Substitutions in an antibody Fv directed at a DUF3263 protein

The starting design is an antibody Fv that sits against the helices and connecting loops of a DUF3263 domain-containing protein from Actinomycetota, mainly through its heavy chain. All structures and binding outcomes here come from computation, not measurement.

Target: MVSVDDPATEASDLADREQRILAFERQWWKLEGSKEQAIRNEFGFSPTRYYQLLNGLVDRPEALAYDPMTVKRLRRLRANRRRQRTARQLGIQL

Starting design: VH: EVQLVQSGAEVKKPGESLKISCKGSGYDFTFHWLGWVRQMPGKGLEWMGVIFLETSTTRYSPSFQGQVTISADKSISTAYLQWSSLKASDTAMYYCARRPSIFSPGEKDEEIGVWGKGTTVTVSS VL: QSVLTQPPSASGTPGQRVTISCSGSSSNIGRSSVYWYQQLPGTAPKLFIYRNNQRPSGVPDRFSGSKSGTSASLAISGLRSEDEADYYCAAYDNSISTMVFGTGTKVTVL

Folding the sequences together gives this model.
Amino acid sequence: MVSVDDPATEASDLADREQRILAFERQWWKLEGSKEQAIRNEFGFSPTRYYQLLNGLVDRPEALAYDPMTVKRLRRLRANRRRQRTARQLGIQL
Amino acid sequence: EVQLVQSGAEVKKPGESLKISCKGSGYDFTFHWLGWVRQMPGKGLEWMGVIFLETSTTRYSPSFQGQVTISADKSISTAYLQWSSLKASDTAMYYCARRPSIFSPGEKDEEIGVWGKGTTVTVSS
Amino acid sequence: QSVLTQPPSASGTPGQRVTISCSGSSSNIGRSSVYWYQQLPGTAPKLFIYRNNQRPSGVPDRFSGSKSGTSASLAISGLRSEDEADYYCAAYDNSISTMVFGTGTKVTVL
Repeated sequence: MVSVDDPATEASDLADREQRILAFERQWWKLEGSKEQAIRNEFGFSPTRYYQLLNGLVDRPEALAYDPMTVKRLRRLRANRRRQRTARQLGIQL
Repeated sequence: EVQLVQSGAEVKKPGESLKISCKGSGYDFTFHWLGWVRQMPGKGLEWMGVIFLETSTTRYSPSFQGQVTISADKSISTAYLQWSSLKASDTAMYYCARRPSIFSPGEKDEEIGVWGKGTTVTVSS
Repeated sequence: QSVLTQPPSASGTPGQRVTISCSGSSSNIGRSSVYWYQQLPGTAPKLFIYRNNQRPSGVPDRFSGSKSGTSASLAISGLRSEDEADYYCAAYDNSISTMVFGTGTKVTVL
């Protein structure tokens, strides 16, 4: 939760690296090849590192304020993946 | 102020080694590809290769693979271009620049298109 | 080796419109954003167009970019003597996983 007494947390202050990750999520499919190869070409680090950063970013209010459509889509995809994992652990077909 | 600061001009003889530098300041360049660009006298611009400062991951343009070494020290936001044995044909202006993103990001104007002022390398007997 | 092709020169009188083409392929311009750089004599290149058609702050609005298919274009309307420079297009080339420049166009103001 963002406090009214915390001026260091602003919705418009999404760092350049986070902006680039969200732009990548909108556009990576335009290139030939796998998403994992596109990650390496755009950022110069591993897909594991990329997904750690993405997962943390998706929950941040600054990310939502910056690119609400992409963040909402990513949150929905993550929620669906959690539902599918829970269904498999419980033996439920969705 | 966001800038790339390059090391000074070099005058060398064939066969000598050389390492020139490009230091980023006023901005955190570690999450970006920095590239080296050659411009031979009277000629156009050529991308030589790039390095991602955080990981030191390098990518060379095909005609430069094996011809130079690109390296970095992320602790001081610095990239390097290095020759083990210079040739007269290495005489050129060498720029460093932030590689443009492959995709169309929402980057701020002042952070897009940052170039160093160049390092002149002259190799002659 | 992948190269973006530009005419070697273009010219006009003050006030005229000059257009510079940049021809690429499906592996570069066809899939990637196009950038344009101005290089004045004796200086480092300066970004004039990014994301195909966007201008950084400080670049006059008489400079415009466009992209269609595997080709791109830079237009200079209202040509002025200070526009006399070399102009380069650039794009990422997916087939060789590197950036590539155009061959460059020298614009002369007559």

Binder residues carry H: (heavy) or L: (light), target residues have no prefix, and numbering runs sequentially along each chain. Aromatic side chains from CDR-H1 and CDR-H2 surround the target's Phe43–Gly44–Phe45 loop, while CDR-H3 reaches a hydrophobic patch around Phe24, Trp28 and Leu31. Hydrogen bonds cluster at Asp16, Arg20, Asn41 and Glu42. Each variant is built on and compared with the incumbent, the best design so far.

1. In H:Phe31Met + H:Arg59Thr + H:Arg99Ser + L:Asn94Tyr, the outgoing phenylalanine lies against Arg17, Phe43 and Phe45, both arginines hydrogen-bond to Asn41, and the asparagine has no regular partner. Predicted affinity falls steeply. No reliable pose emerges, so weakened packing and lost bonds to Asn41 are only plausible causes.

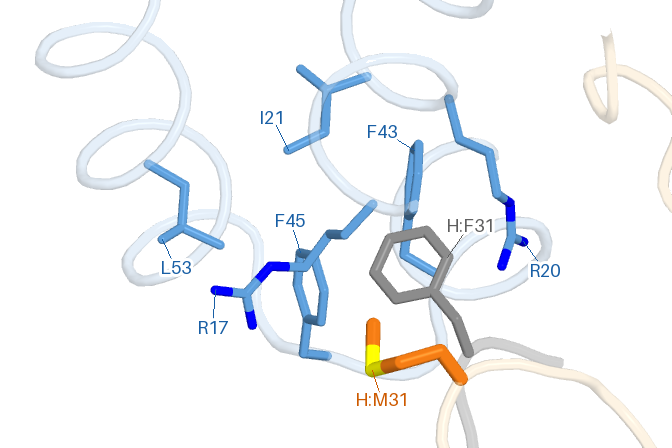
H:Phe31Met near Arg17, Arg20, Phe43 and Phe45, with the old side chain gray, the new one orange and target residues blue. Each close-up shows one of several predicted models, with close polar atoms joined by dashes; the text follows the consensus of the predictions, so the two can differ.

2. H:Phe31Leu + H:His32Asp + H:Ile102Asn + H:Phe103Thr alters CDR-H1 and CDR-H3. Beside H:Phe31, the histidine hydrogen-bonds to Asp16 and Arg20. The isoleucine meets Leu31 and Asn41, and H:Phe103 nestles among Phe24, Gln27, Trp28, Leu31 and Glu42. The variant is predicted to bind far more weakly and cannot be placed with confidence. Small polar groups probably suit the hydrophobic patch poorly, and the aspartate may repel Asp16.

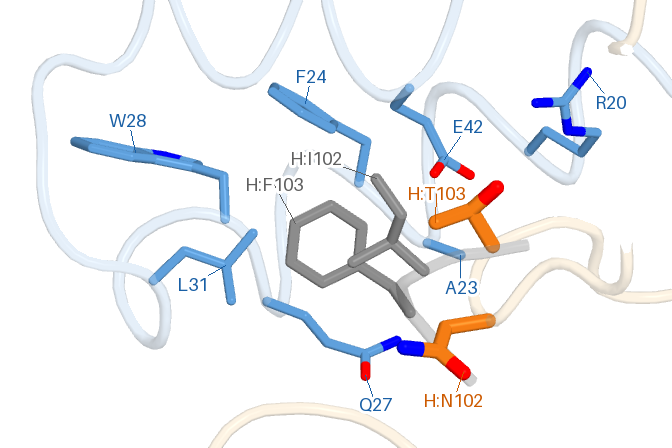
H:Phe103Thr and H:Ile102Asn, laid onto the incumbent's pose, near Phe24, Trp28, Leu31 and Glu42.

3. H:Thr30Val + H:Phe103Met + L:Tyr92Arg + L:Asn94Tyr replaces a threonine grazing Arg17, the ring in the Phe24 patch, a tyrosine bonded to Asn41 and an unengaged asparagine. The predicted effect is negative. L:Arg92 preserves the Asn41 contacts and L:Tyr94 meets Glu32, but H:Met103 offers only a backbone hydrogen bond to Gln27, and H:Tyr27 loses its bond to Asp16. Reduced packing may contribute, although no single substitution can be blamed.

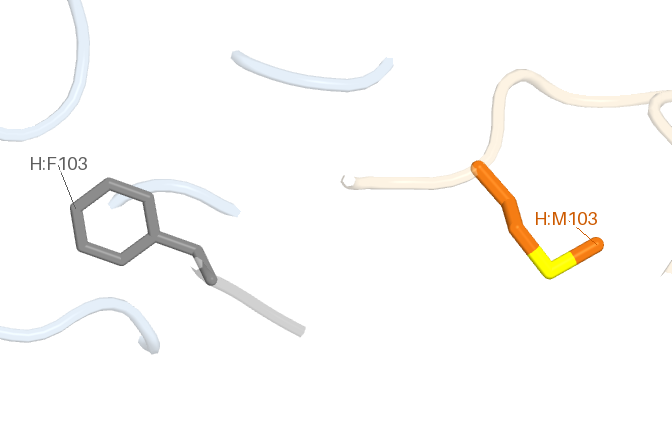
H:Phe103Met, with the old binder laid onto the new pose.

4. H:Ser104Glu changes a CDR-H3 residue that skims Ala23, Arg26 and Gln27. Predicted affinity is essentially unchanged, and the incumbent stays. The glutamate bonds to Gln27 through its backbone, suggesting that its charged side chain adds little.

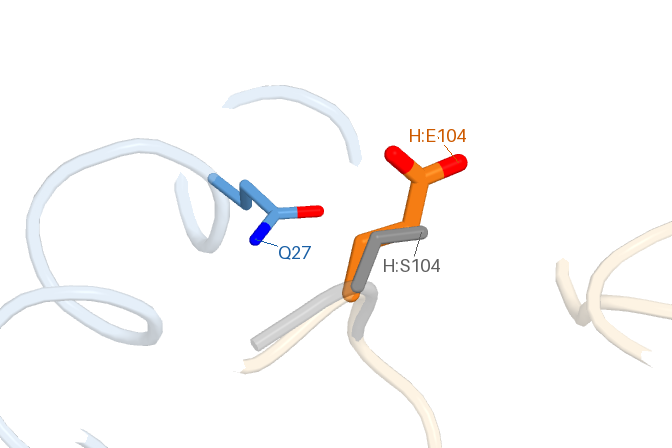
H:Ser104Glu beside Gln27.

5. In H:Trp33Ser + H:Glu54Trp + H:Arg59Gln + H:Pro105Met, the original tryptophan covers Phe43 and Gly44 and hydrogen-bonds to the backbone of Asn41 and Glu42. The glutamate pairs with Arg49, the arginine bonds to Asn41, and the proline brushes Ala23 and Gln27. The combination is predicted to impair binding. The pose shifts: H:Trp54 rests on Arg17, Arg20 and Phe43, but H:Ser33 finds no lasting contact and H:Phe31 leaves Phe43 and Phe45. The added ring apparently cannot offset these losses.

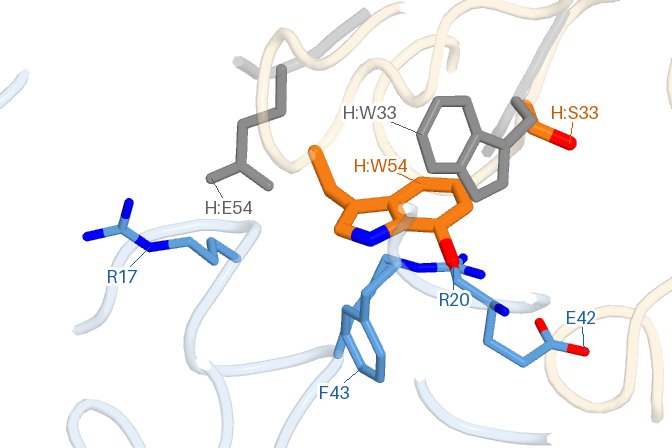
H:Glu54Trp and H:Trp33Ser near Arg17, Arg20, Glu42 and Phe43, with the old binder laid onto the new pose.

6. H:Asp28Ser + H:Phe31Tyr + H:Arg99Ile + L:Asn94Ser replaces an aspartate at the edge of Arg17, the ring against Phe43 and Phe45, an arginine bonded to the Asn41 backbone and the unengaged asparagine. It is predicted to diminish binding greatly, and no dependable pose results. The new hydroxyl may be awkward to bury, or the arginine's bond may be missed; variant 1 also changes both positions.

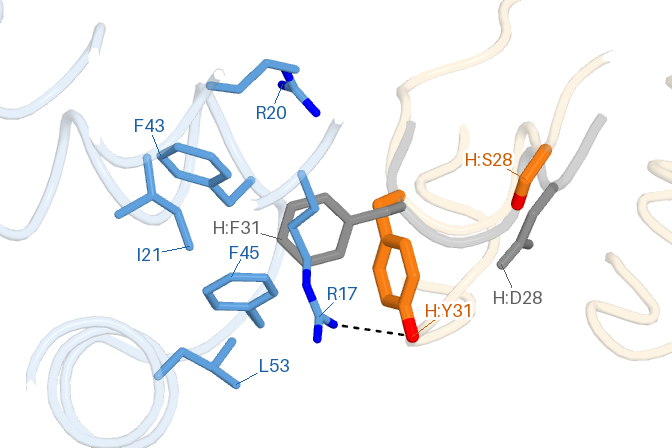
H:Phe31Tyr and H:Asp28Ser near Arg17, Phe43, Phe45 and Leu53.

7. H:Phe52Asn removes a CDR-H2 ring that lies along Phe43, Gly44 and Phe45. Predicted affinity falls. The asparagine hydrogen-bonds to the Phe43 backbone, but H:Phe31 loses contact with Phe43, H:Thr57 its bond to Gly44 and H:Tyr27 its bond to Asp16. A broad nonpolar face here probably both covers the loop and steadies other contacts.

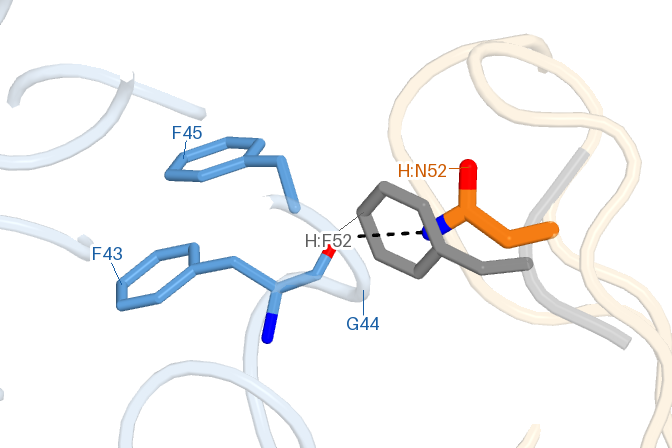
H:Phe52Asn beside Phe43, Gly44 and Phe45.

8. H:Gly106Met adds a side chain at a CDR-H3 position without consistent target contact. The predicted effect is neutral, and the substitution is not kept. The methionine only grazes Arg26, probably burying too little surface to matter.

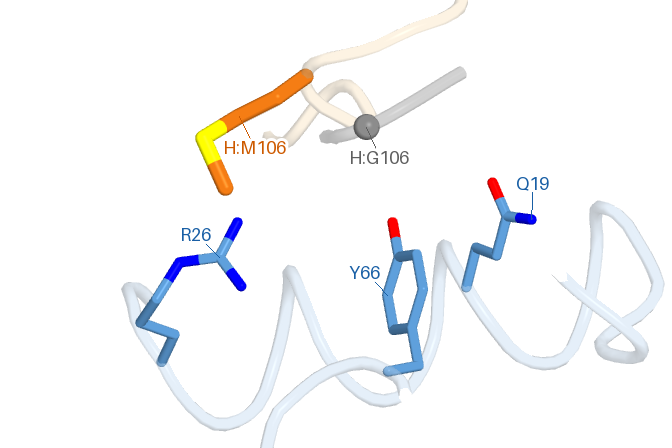
H:Gly106Met near Gln19, Arg26 and Tyr66.

9. L:Arg31Lys exchanges a CDR-L1 arginine that leans on Glu32 and forms a salt bridge with it. Predicted binding holds about level, leaving the incumbent in place. The lysine scarcely reaches Glu32, which suggests that the bridge contributes little, as is common for solvent-exposed ion pairs.

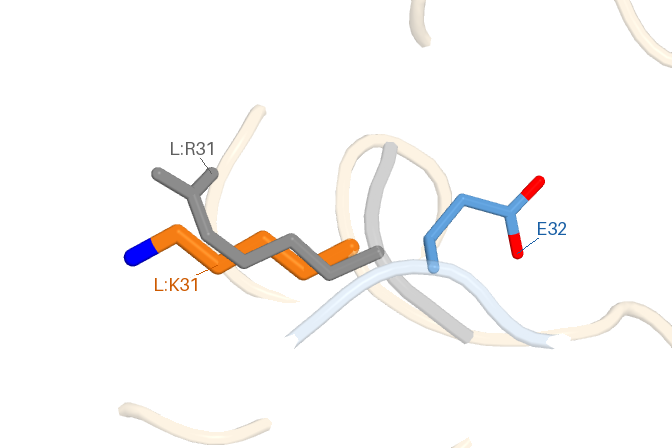
L:Arg31Lys beside Glu32, with the old binder laid onto the new pose.

10. H:Phe103Leu replaces the ring in the Phe24 patch with a smaller, branched hydrophobic group. The variant is predicted to bind more weakly. Its pose is too uncertain for contacts to explain why, but hydrophobicity alone seems insufficient here.

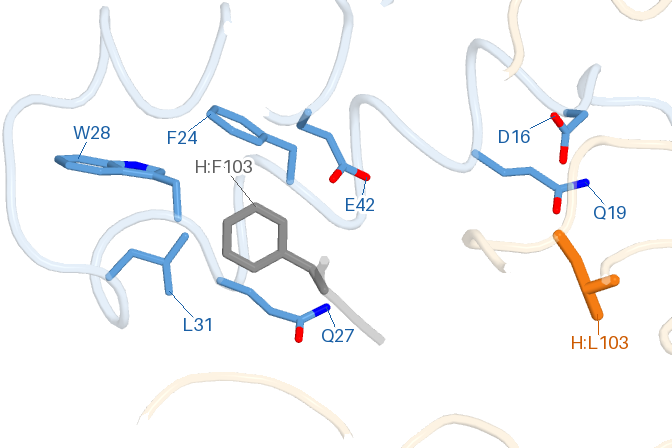
H:Phe103Leu, laid onto the incumbent's pose, near Phe24, Gln27, Trp28 and Leu31.

11. H:Pro105Tyr changes the CDR-H3 proline that brushes Ala23 and Gln27. It is predicted to improve binding, and the variant becomes the incumbent. The tyrosine lies across Asp16, Gln19, Arg20 and Ala23 and hydrogen-bonds to Asp16, while L:Asn94 gains a bond to Asn41. A large ring with a polar tip probably suits this partly charged helix face, most of which proline cannot reach.

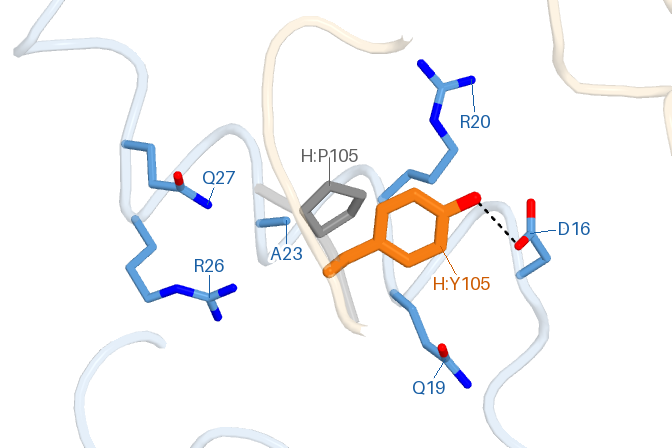
H:Pro105Tyr near Asp16, Gln19, Arg20 and Ala23.

12. In H:Tyr27His + H:Phe52Trp + L:Gly30Lys + L:Tyr92Phe, the outgoing tyrosines hydrogen-bond to Asp16 and Asn41 respectively, the phenylalanine covers the Phe43 loop, and the glycine has no regular partner. Predicted affinity rises, and all four substitutions join H:Tyr105 in the new incumbent. H:Trp52 covers the same loop, L:Phe92 rests on Asn41 without the bond, H:His27 skims Asp16 and L:Lys30 remains unengaged. Elsewhere, H:Trp33 and H:Ser101 gain contacts with Glu42, while H:Tyr105 no longer lies against Asp16. The larger indole may improve the fit, but its share is not isolated.

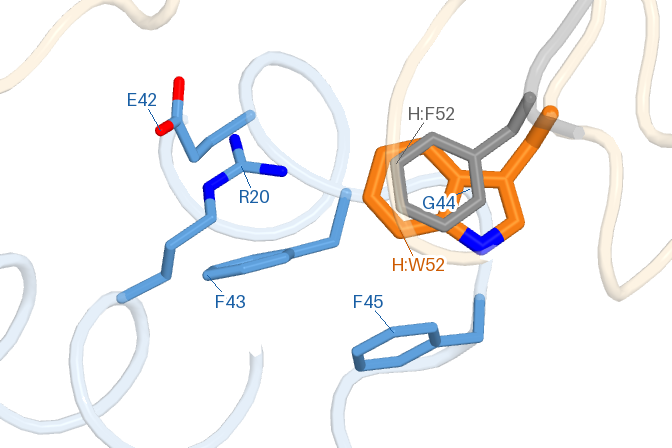
H:Phe52Trp near Glu42, Phe43, Gly44 and Phe45.

13. H:His32Gln + H:Trp33Lys + H:Glu54Asp + L:Ser97Ile replaces the histidine bonded to Asp16 and Arg20, the tryptophan spanning Asn41 to Gly44, a glutamate now paired with Arg17 and Arg49, and a serine grazing Gln37 and Asn41. The predicted effect is strongly negative. In a shifted pose, H:Lys33 pairs with Glu42 but approaches the like-charged Arg20. H:Gln32 and L:Ile97 make no lasting contact, the shorter H:Asp54 forms no salt bridge, and H:Phe31 slips off Phe43 and Phe45. The new ion pair seems poor compensation for this disruption.

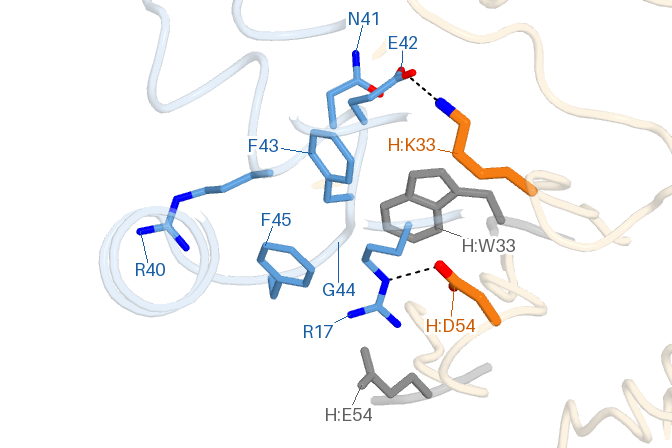
H:Trp33Lys and H:Glu54Asp near Arg17 and the stretch from Arg40 to Phe45.

14. H:Phe103Ser removes the ring that still contacts Phe24, Gln27, Trp28, Leu31 and Glu42. This is predicted to diminish binding. Serine retains only Leu31, and H:Glu107 comes close to the like-charged Glu42. The likeliest cost is leaving the hydrophobic patch uncovered.

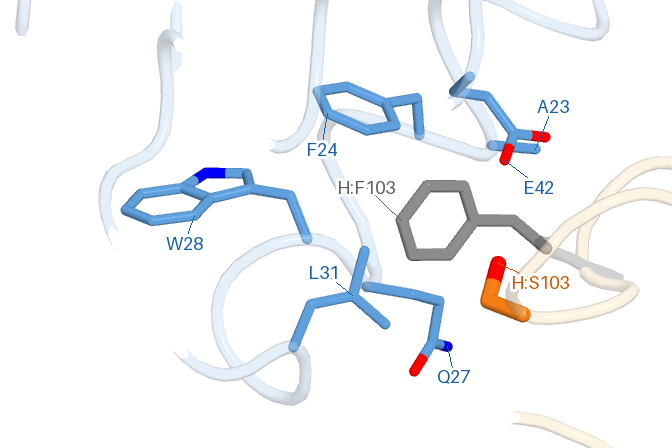
H:Phe103Ser near Phe24, Trp28, Leu31 and Glu42.

15. H:Phe103Met, now on its own, exchanges the same ring for a flexible thioether. Predicted affinity stays about the same, and the incumbent keeps phenylalanine. Methionine lies against Phe24, Gln27 and Glu42, and H:Tyr105 gains a hydrogen bond to Arg20. Length and flexibility may let it fit where serine and leucine do not, although leucine, like the methionine of variant 3, is tested in the starting background.

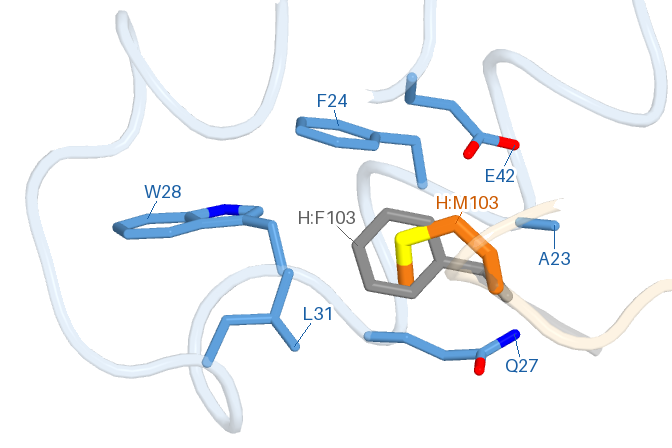
H:Phe103Met near Phe24, Gln27, Trp28 and Glu42.

The best design is variant 12, which carries H:Tyr27His + H:Phe52Trp + H:Pro105Tyr + L:Gly30Lys + L:Tyr92Phe. It is predicted to bind far more tightly than the start, with moderate confidence in the modelled interface.

Final design: VH: EVQLVQSGAEVKKPGESLKISCKGSGHDFTFHWLGWVRQMPGKGLEWMGVIWLETSTTRYSPSFQGQVTISADKSISTAYLQWSSLKASDTAMYYCARRPSIFSYGEKDEEIGVWGKGTTVTVSS VL: QSVLTQPPSASGTPGQRVTISCSGSSSNIKRSSVYWYQQLPGTAPKLFIYRNNQRPSGVPDRFSGSKSGTSASLAISGLRSEDEADYYCAAFDNSISTMVFGTGTKVTVL

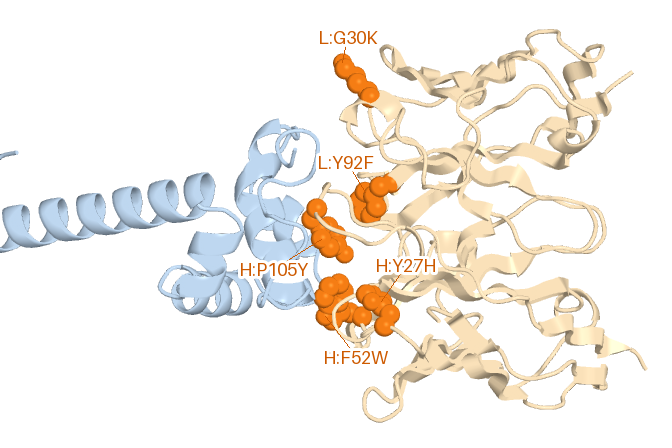
The final complex, with the target pale blue, the binder pale orange and side chains that differ from the start as orange spheres.

The predictions favor broad, mostly aromatic side chains over three target surfaces. The Phe43 loop takes phenylalanine or tryptophan at H:52, supported by H:Phe31 and H:Trp33. The Phe24 patch takes phenylalanine at H:103, with methionine tolerated in the final background. The helix face around Arg20 and Ala23 takes tyrosine at H:105.

Around these, the favored design keeps polar partners: H:His32 for Asp16 and Arg20, H:Glu54 for Arg17 and Arg49, and H:Arg99 for Asn41 and Glu42. Their importance, like that of H:Phe31 and H:Trp33, is inferred only from combined substitutions. H:104, H:106 and L:31 accept the substitutions tried without predicted gain. The predictions argue against small polar residues at H:52 or H:103, leucine at H:103, and replacing several central contact residues at once.